# A helical minibinder against a DUF177 domain

An arginine following a pair of prolines marks the binding site on this DUF177 domain-containing protein from Bacillota, where hydrophobic patches alternate with acidic ones. All structures and effects on binding described here were computed, not measured.

Target: MIPEIDVRGCIARKTLEGTLAFSYEADESLLDIPFVKFAGPVRAELTYRIFDDFTVEVKGTLAFRLEGSCSRCLEETSSDIVYEAEGYFARGEDDGETYGYTNGKVLLDDFLRDTLMFALPPRLLCKACEQWENE

Starting binder, 82 residues: DIEEIEEERKEYLRILYESLLSSLRTMARLLRDPNLSPKTRERVKEMMAGWMRMFERRLKRARRHFRRKIFRERWRERRRRR

Folding the sequences together gives this model.
């Protein structure tokens, strides 16, 4: 369950900053690492700030776990990932530089999807293979 | 600053490419093992094909990601000058 930011309500209440903490199930179709899956929900810990031009800044972390076959040796392994997320939302349409929002509400779905896709490592490695790669 | 973001982009792409090559090289080596079971052989072939698709998708996502990141840095710089 992904919450939204009620910007219009925040302005009316004169509360221009806030936090969101929630868990959600990632879309498995986002995974493009062979033989790897999400192990449990994504945990989001976000803060937001509404500026005088109605730009909304969202910052925080996404935390998740991957499990599957090591990309080098095929042994089963897992990895815990914490990724620092940041995004800007402006009134109107998404212009490729900022996410858009209308009706005074920021919807986080596209931002979270884009962020999670980029947070995925290029491969999943077991501890031994990680050490071998760093030599 | 903008230069740091560009260096970050170059490093991201370098790691992505090196990871792809390393994984493909390892999988090709496994396919040369005559004792590899038919089931594992097919899994390795599927993994190699998956790596190629992943690389293309990640290149497109990186372009958009870094464009947005540059915008945020410029936006912050403009506000600091006010």
């Amino acid at each position: 369950m992904i919450p939204e930011i009620d910007v219009r309500g925040c302005i009316a209440r004169k509360t221009l900053e806030g936090t969101l903490a929630f868990s959600y199930e990632a879309d498995e179709s986002l995974l493009d690492i062979p033989f790897v899956k999400f192990a449990g929900p994504v945990r989001a810990e976000l803060t937001y700030r509404i500026f005088d031009d109605f730009t909304v800044e969202v910052k925080g972390t996404l935390a998740f776990r991957l499990e599957g076959s090591c990309s080098r040796c095929l042994e089963e392994t897992s990895s815990d990932i914490v990724y620092e997320a940041e995004g800007y939302f402006a009134r109107g349409e998404d212009d490729g530089e900022t996410y858009g929002y209308t009706n005074g509400k920021v919807l986080l779905d596209d931002f979270l999807r884009d962020t999670l896709m980029f947070a995925l490592p290029p491969r999943l490695l077991c501890k031994a293979c990680e050490q071998w790669e760093n030599e | 600053d903008i230069e740091e973001i560009e260096e970050e982009r170059k490093e991201y792409l370098r790691i992505l490419y090196e990871s792809l090559l390393s994984s493909l090289r390892t999988m090709a080596r496994l396919l040369r093992d005559p004792n590899l079971s038919p089931k594992t052989r097919e899994r390795v072939k599927e993994m190699m094909a998956g790596w190629m698709r992943m690389f293309e998708r990640r290149l497109k996502r990186a372009r958009r990601h870094f464009r947005r990141k540059i915008f945020r840095e410029r936006w912050r710089e403009r506000r600091r000058r006010r």

The binder's first helix lay against that arginine, target Arg123, while its second ran across the site from target Phe35 to Asp52. Each trial modified the template, meaning the best design up to that point.

## The Phe35 edge and the Asp114 helix

In trial 1, predicted affinity after Arg43Lys, in the second helix, turned out higher. Lysine kept arginine's packing on target Phe35 and its hydrogen bond to Ser69, and binder Ser23 gained a hydrogen bond to target Arg123. The slimmer cation may have fitted this edge better, although its own contacts did not show why. This design became the template.

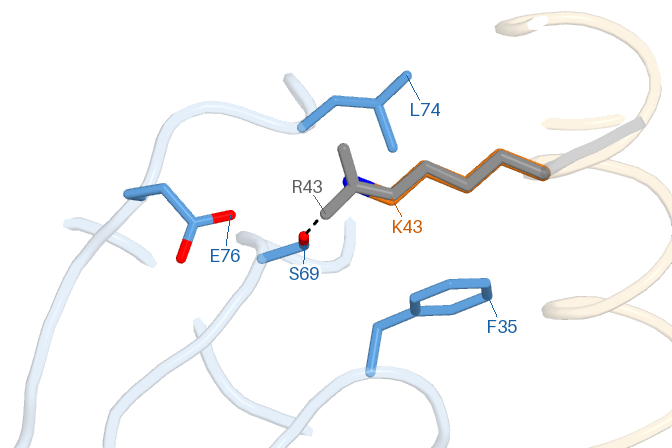
Arg43Lys near target Phe35, Ser69, Leu74 and Glu76, with the old side chain gray, the new one orange and target residues blue. Each close-up shows one of several predicted models, with close polar atoms joined by dashes; only those that persist from model to model count as bonds in the text.

Trial 2 combined Thr26Ala, Arg61Ala and Arg64Lys, and modelled binding improved. Ala26 still rested on target Arg72, Ala61 largely withdrew from target Met117, and Lys64 added packing to the existing salt bridge with target Asp114. Binder Lys43 also gained a salt bridge to target Glu76. No single substitution could be credited, and all three were carried forward.

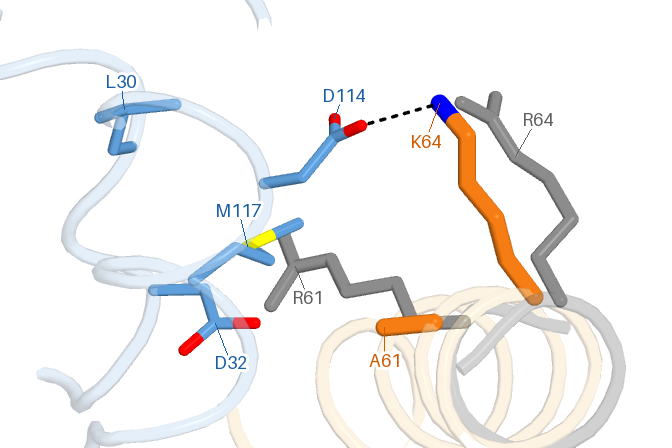
Arg61Ala and Arg64Lys near target Leu30, Asp32, Asp114 and Met117.

## The proline loops and Glu97

Trial 3, Trp51Leu with Phe71Gly, had a neutral influence on predicted binding. Leucine kept tryptophan's contact with target Pro34 but not Ser71, and glycine gave up the ring's packing on target Glu97 and Thr98. Neither aromatic appeared essential, and the template stayed.

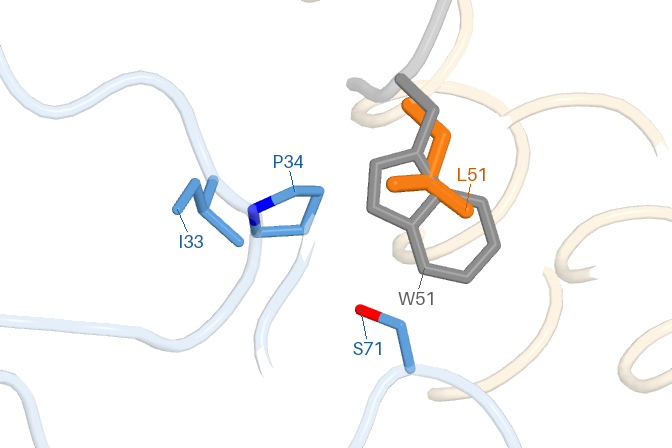
Trp51Leu near target Ile33, Pro34 and Ser71.

With Phe71Gly alone, in trial 4, the binder was expected to bind no differently. The ring's packing was again lost, while binder Arg74 formed a salt bridge with target Glu97, possibly compensating on this acidic loop. The substitution was not retained.

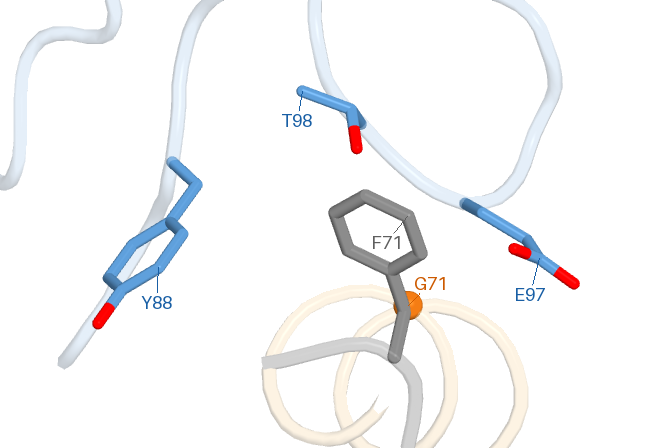
Phe71Gly near target Tyr88, Glu97 and Thr98.

Trial 5 tested Ser23Lys, Arg58His and Ala62Phe, and the prediction was far worse. In the template, Arg58 paired with target Asp32 and hydrogen-bonded to the backbone of Leu120 and Pro121. Ser23 only grazed target Ser71 and Arg123, as Ala62 did Phe118. Enlarging these small residues might have crowded the interface, but the variant could not be placed reliably, leaving the cause open. It was discarded.

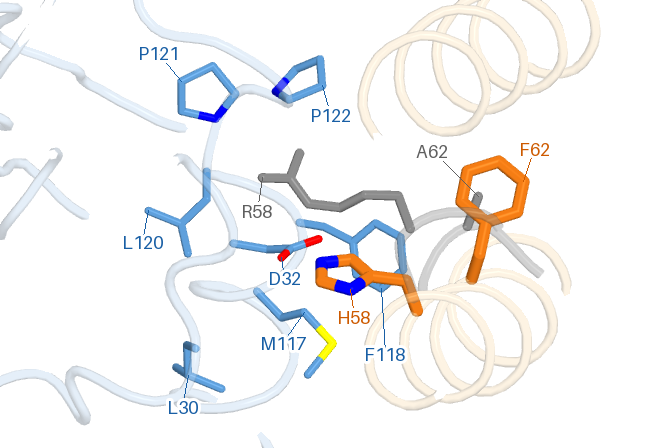
Arg58His and Ala62Phe near target Asp32, Phe118, Leu120 and Pro121.

Computed affinity after Met47Val and Arg58Gly, in trial 6, was essentially unchanged. Valine scarcely reached target Pro34, Phe35 and Leu74, where methionine had packed, and glycine lost arginine's salt bridge and backbone bonds. Binder Leu16 gained packing on target Pro122 and Trp51 shifted toward target Ile33, but these changes hardly explained the tolerance. The template stayed.

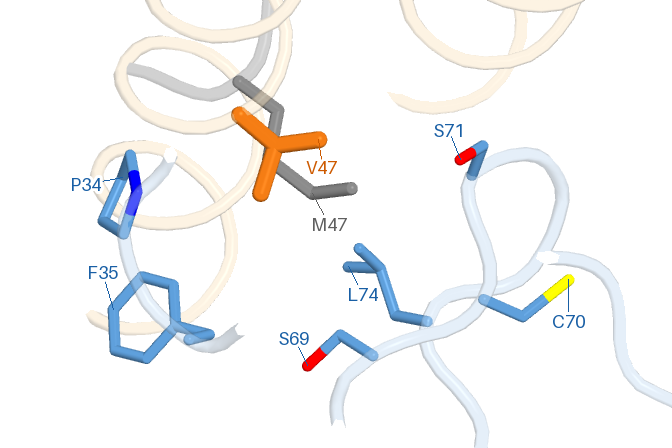
Met47Val near target Pro34, Phe35 and Leu74.

Trial 7 placed Ser19Asp in the first helix, and predicted binding held level. Aspartate preserved serine's packing on target Pro122 and Arg123 and added a salt bridge to the latter. Binder Met47 and Trp51 lost contact with target Pro34, perhaps offsetting the charge pair. It was not carried forward.

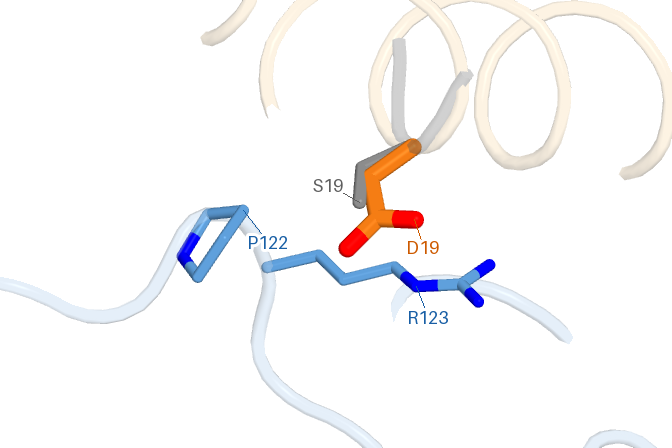
Ser19Asp near target Pro122 and Arg123.

Phe71Tyr, in trial 8, had a neutral effect on modelled binding. Tyrosine lay on target Glu97 and Thr98 just as phenylalanine had, and its hydroxyl found no partner. Together with the glycine variant, this suggested an undemanding position. Phenylalanine stayed.

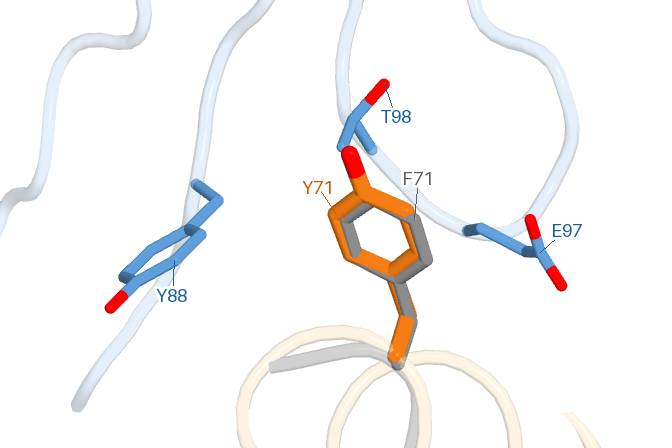
Phe71Tyr near target Tyr88, Glu97 and Thr98.

## The acidic surfaces and Asp32

In trial 9, Arg68Gln, Arg72Leu and Arg76Ala gave a binder expected to bind far worse. Gln68 lost the salt bridge to target Asp94 and retained only packing on Glu97. Leu72 still touched target Glu86 and Tyr88 but could not pair with the acid, and Ala76 lost its bonds to both. Removing these positive charges from an acidic surface probably caused the drop, though their shares were unresolved. The set was dropped.

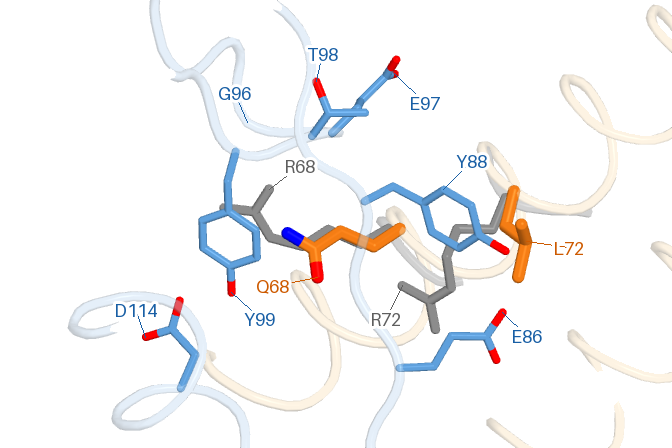
Arg68Gln and Arg72Leu near target Glu86, Tyr88, Glu97 and Tyr99.

Trial 10 combined Ser19Asp, Trp51Leu and Arg57Lys, with an equivalent prediction. Asp19 again paired with target Arg123, while Leu51 made only glancing contact with target Ile33 and Ser71. Lys57 reproduced arginine's salt bridge to target Asp32, packing on Met117 and bond to the Ser29 backbone. Binder Arg53 replaced Arg58 as another partner for Asp32. The template stayed.

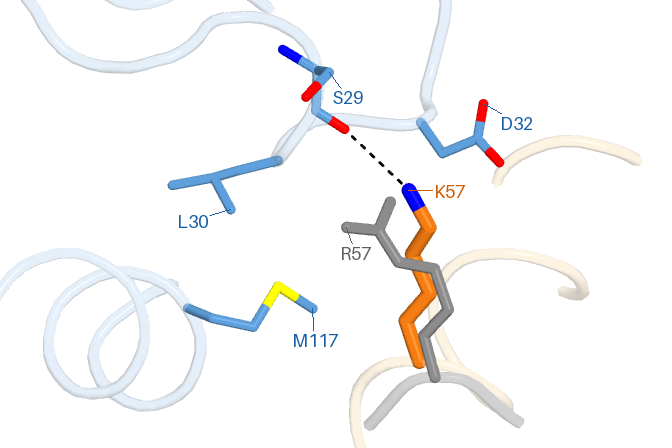
Arg57Lys near target Ser29, Leu30, Asp32 and Met117.

Predicted affinity after Arg67Leu, in trial 11, turned out lower. Arginine had hydrogen-bonded to the backbone of target Asp95 and lain along Gly96 and Glu97, whereas leucine made no lasting contact. This acidic loop apparently suited a long, positive hydrogen-bond donor better than a hydrophobic side chain. Arg67 was kept.

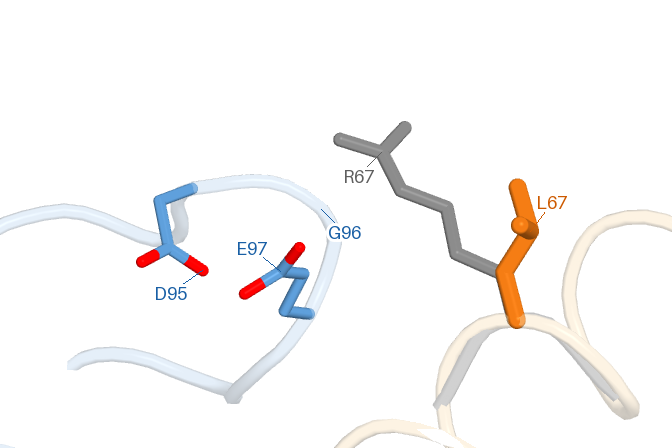
Arg67Leu near target Asp95, Gly96 and Glu97.

Trial 12 paired Arg67Leu with Arg68His, and modelled binding deteriorated. Leu67 only brushed the loop. His68 bonded to the backbone of target Glu97 and packed on Tyr99, but lost arginine's salt bridge to Asp94. Since Arg67Leu was unfavorable alone, histidine's own effect remained uncertain. Neither was retained.

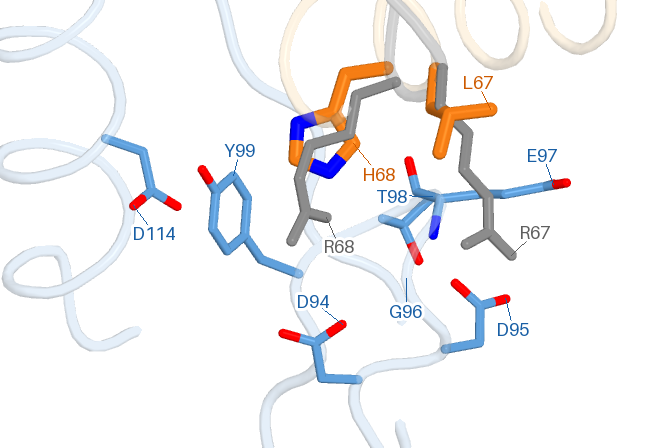
Arg68His and Arg67Leu near target Asp94, Asp95, Gly96, Glu97 and Tyr99.

## From Leu74 across to Glu86

In trial 13, Ala26Trp, Lys43Phe and Trp51His disfavored predicted binding. Trp26 added a hydrogen bond to the backbone of target Arg72, but binder Met27 lost its packing on target Arg72 and Leu74. Phe43 packed on target Phe35, Ser69 and Leu74 without lysine's bonds to Ser69 and Glu76. His51 traded packing on target Pro34 and Ser71 for a hydrogen bond to the serine. Any of these changes could have contributed, and the template stayed.

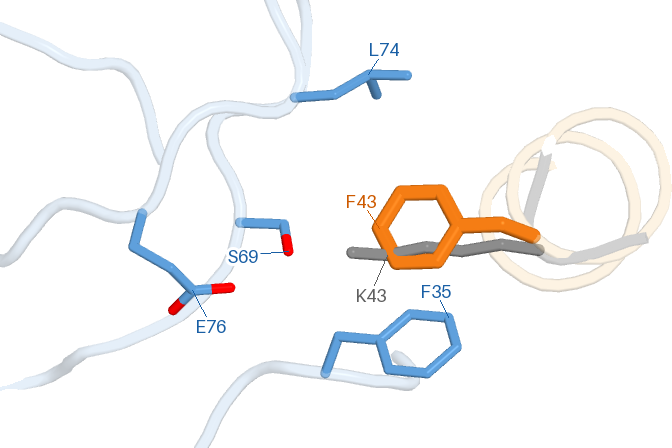
Lys43Phe near target Phe35, Ser69, Leu74 and Glu76.

With Ser22Leu and Arg58Thr, in trial 14, the binder was expected to bind far worse. Leucine lost serine's hydrogen bonds to target Arg123 and Glu133, and threonine lost arginine's hold on target Asp32, Leu120 and Pro121. The binder shifted, and its Ser19 left target Pro122 and Arg123. Glycine had been tolerated at position 58 in trial 6, so losing arginine seemed an insufficient explanation. Leucine's bulk or threonine's branching may have mattered. Both were discarded.

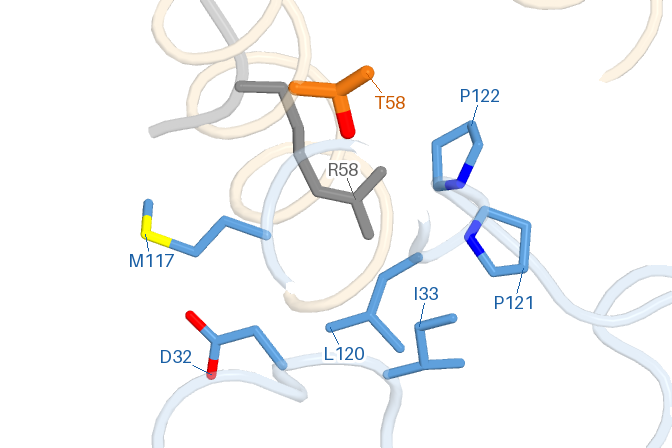
Arg58Thr near target Asp32, Leu120, Pro121 and Pro122.

Trial 15 tested Lys64Met and Arg76Asn, and the prediction was worse. Met64 abandoned target Asp114 to pack on Gly96, while Asn76 lost the salt bridge to target Glu86 and the hydrogen bond to Tyr88. Both substitutions removed a charge facing an acid, a plausible shared cause, and neither was kept.

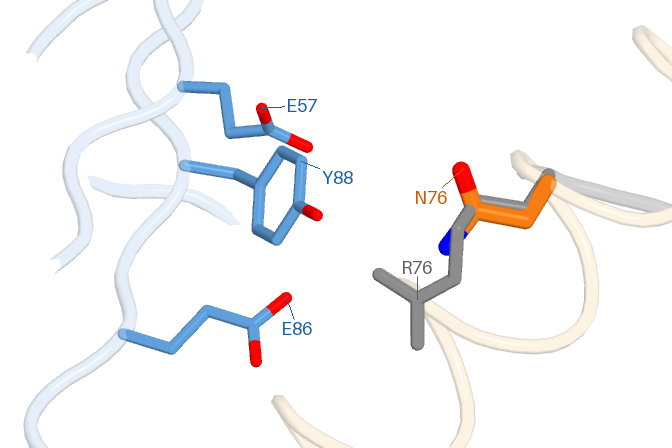
Arg76Asn near target Glu57, Glu86 and Tyr88.

Computed affinity after Leu30Ile and Arg57Lys, in trial 16, turned out higher. Ile30 still packed on target Leu74. Lys57 kept the contacts with target Asp32 and Met117 but lost the Ser29 backbone bond. Binder Val44 gained packing on target Leu74, and Ile15 on target Pro122, while Ser22 lost its hydrogen bonds. Better hydrophobic fit may explain the gain, though neither substitution was tested alone. Both entered the template.

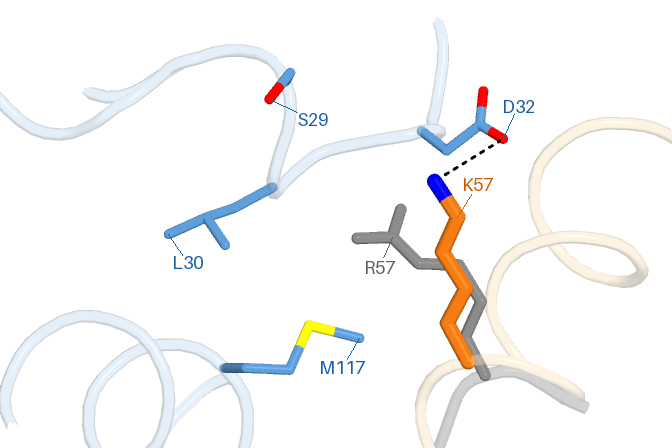
Arg57Lys near target Ser29, Leu30, Asp32 and Met117.

Trial 17 introduced Arg58Met, and predicted binding remained about level. Methionine replaced arginine's backbone hydrogen bonds to target Leu120, Pro121 and Pro122 with packing on Leu120 and Pro122. Binder Ser22 regained its bonds to target Arg123 and Glu133. This loop apparently accepted nonpolar contact too, and the template stayed.

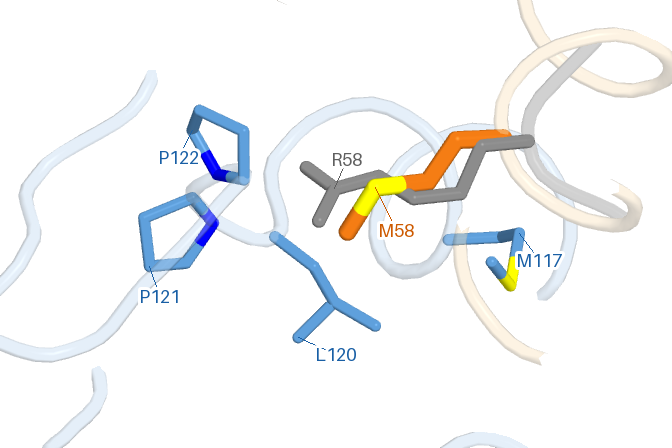
Arg58Met near target Met117, Leu120, Pro121 and Pro122.

## The interface as a whole

The best design came from trial 16 and carried Thr26Ala, Leu30Ile, Arg43Lys, Arg57Lys, Arg61Ala and Arg64Lys. It was predicted to bind far better than the start, with a confidently modelled interface.

Final binder: DIEEIEEERKEYLRILYESLLSSLRAMARILRDPNLSPKTREKVKEMMAGWMRMFEKRLKAARKHFRRKIFRERWRERRRRR

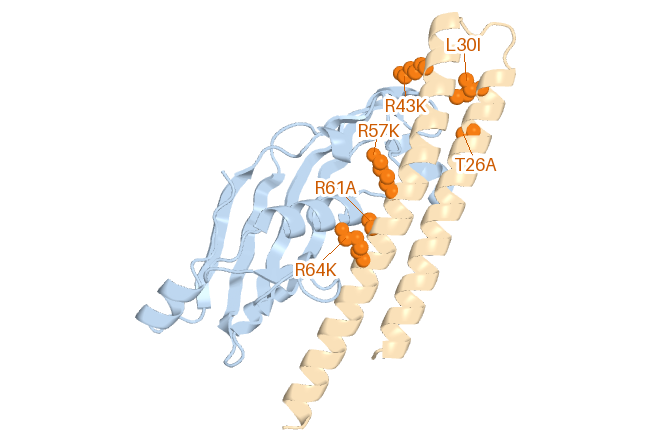
The final complex, with the target pale blue, the binder pale orange and side chains that differ from the start as orange spheres.

The predictions favored long, positive side chains facing the target's acids. Binder Arg67, on the loop from target Asp95 to Glu97, had the most direct support, along with Lys43 near target Glu76. Combined substitutions also supported Arg68 at target Asp94, Arg72 and Arg76 at target Glu86, and lysines 57 and 64 at target Asp32 and Asp114, respectively.

Hydrophobic packing completed the modelled interface, with binder Met27, Ile30 and Val44 on target Leu74, and Tyr12 and Phe66 on target Phe118. Binder positions 19, 47, 51, 58 and 71 tolerated some substitutions without gain. The predictions argued against removing positive charge from the binder's 64–76 stretch and, less certainly, against enlarging its small residues at 22, 23, 26 and 62.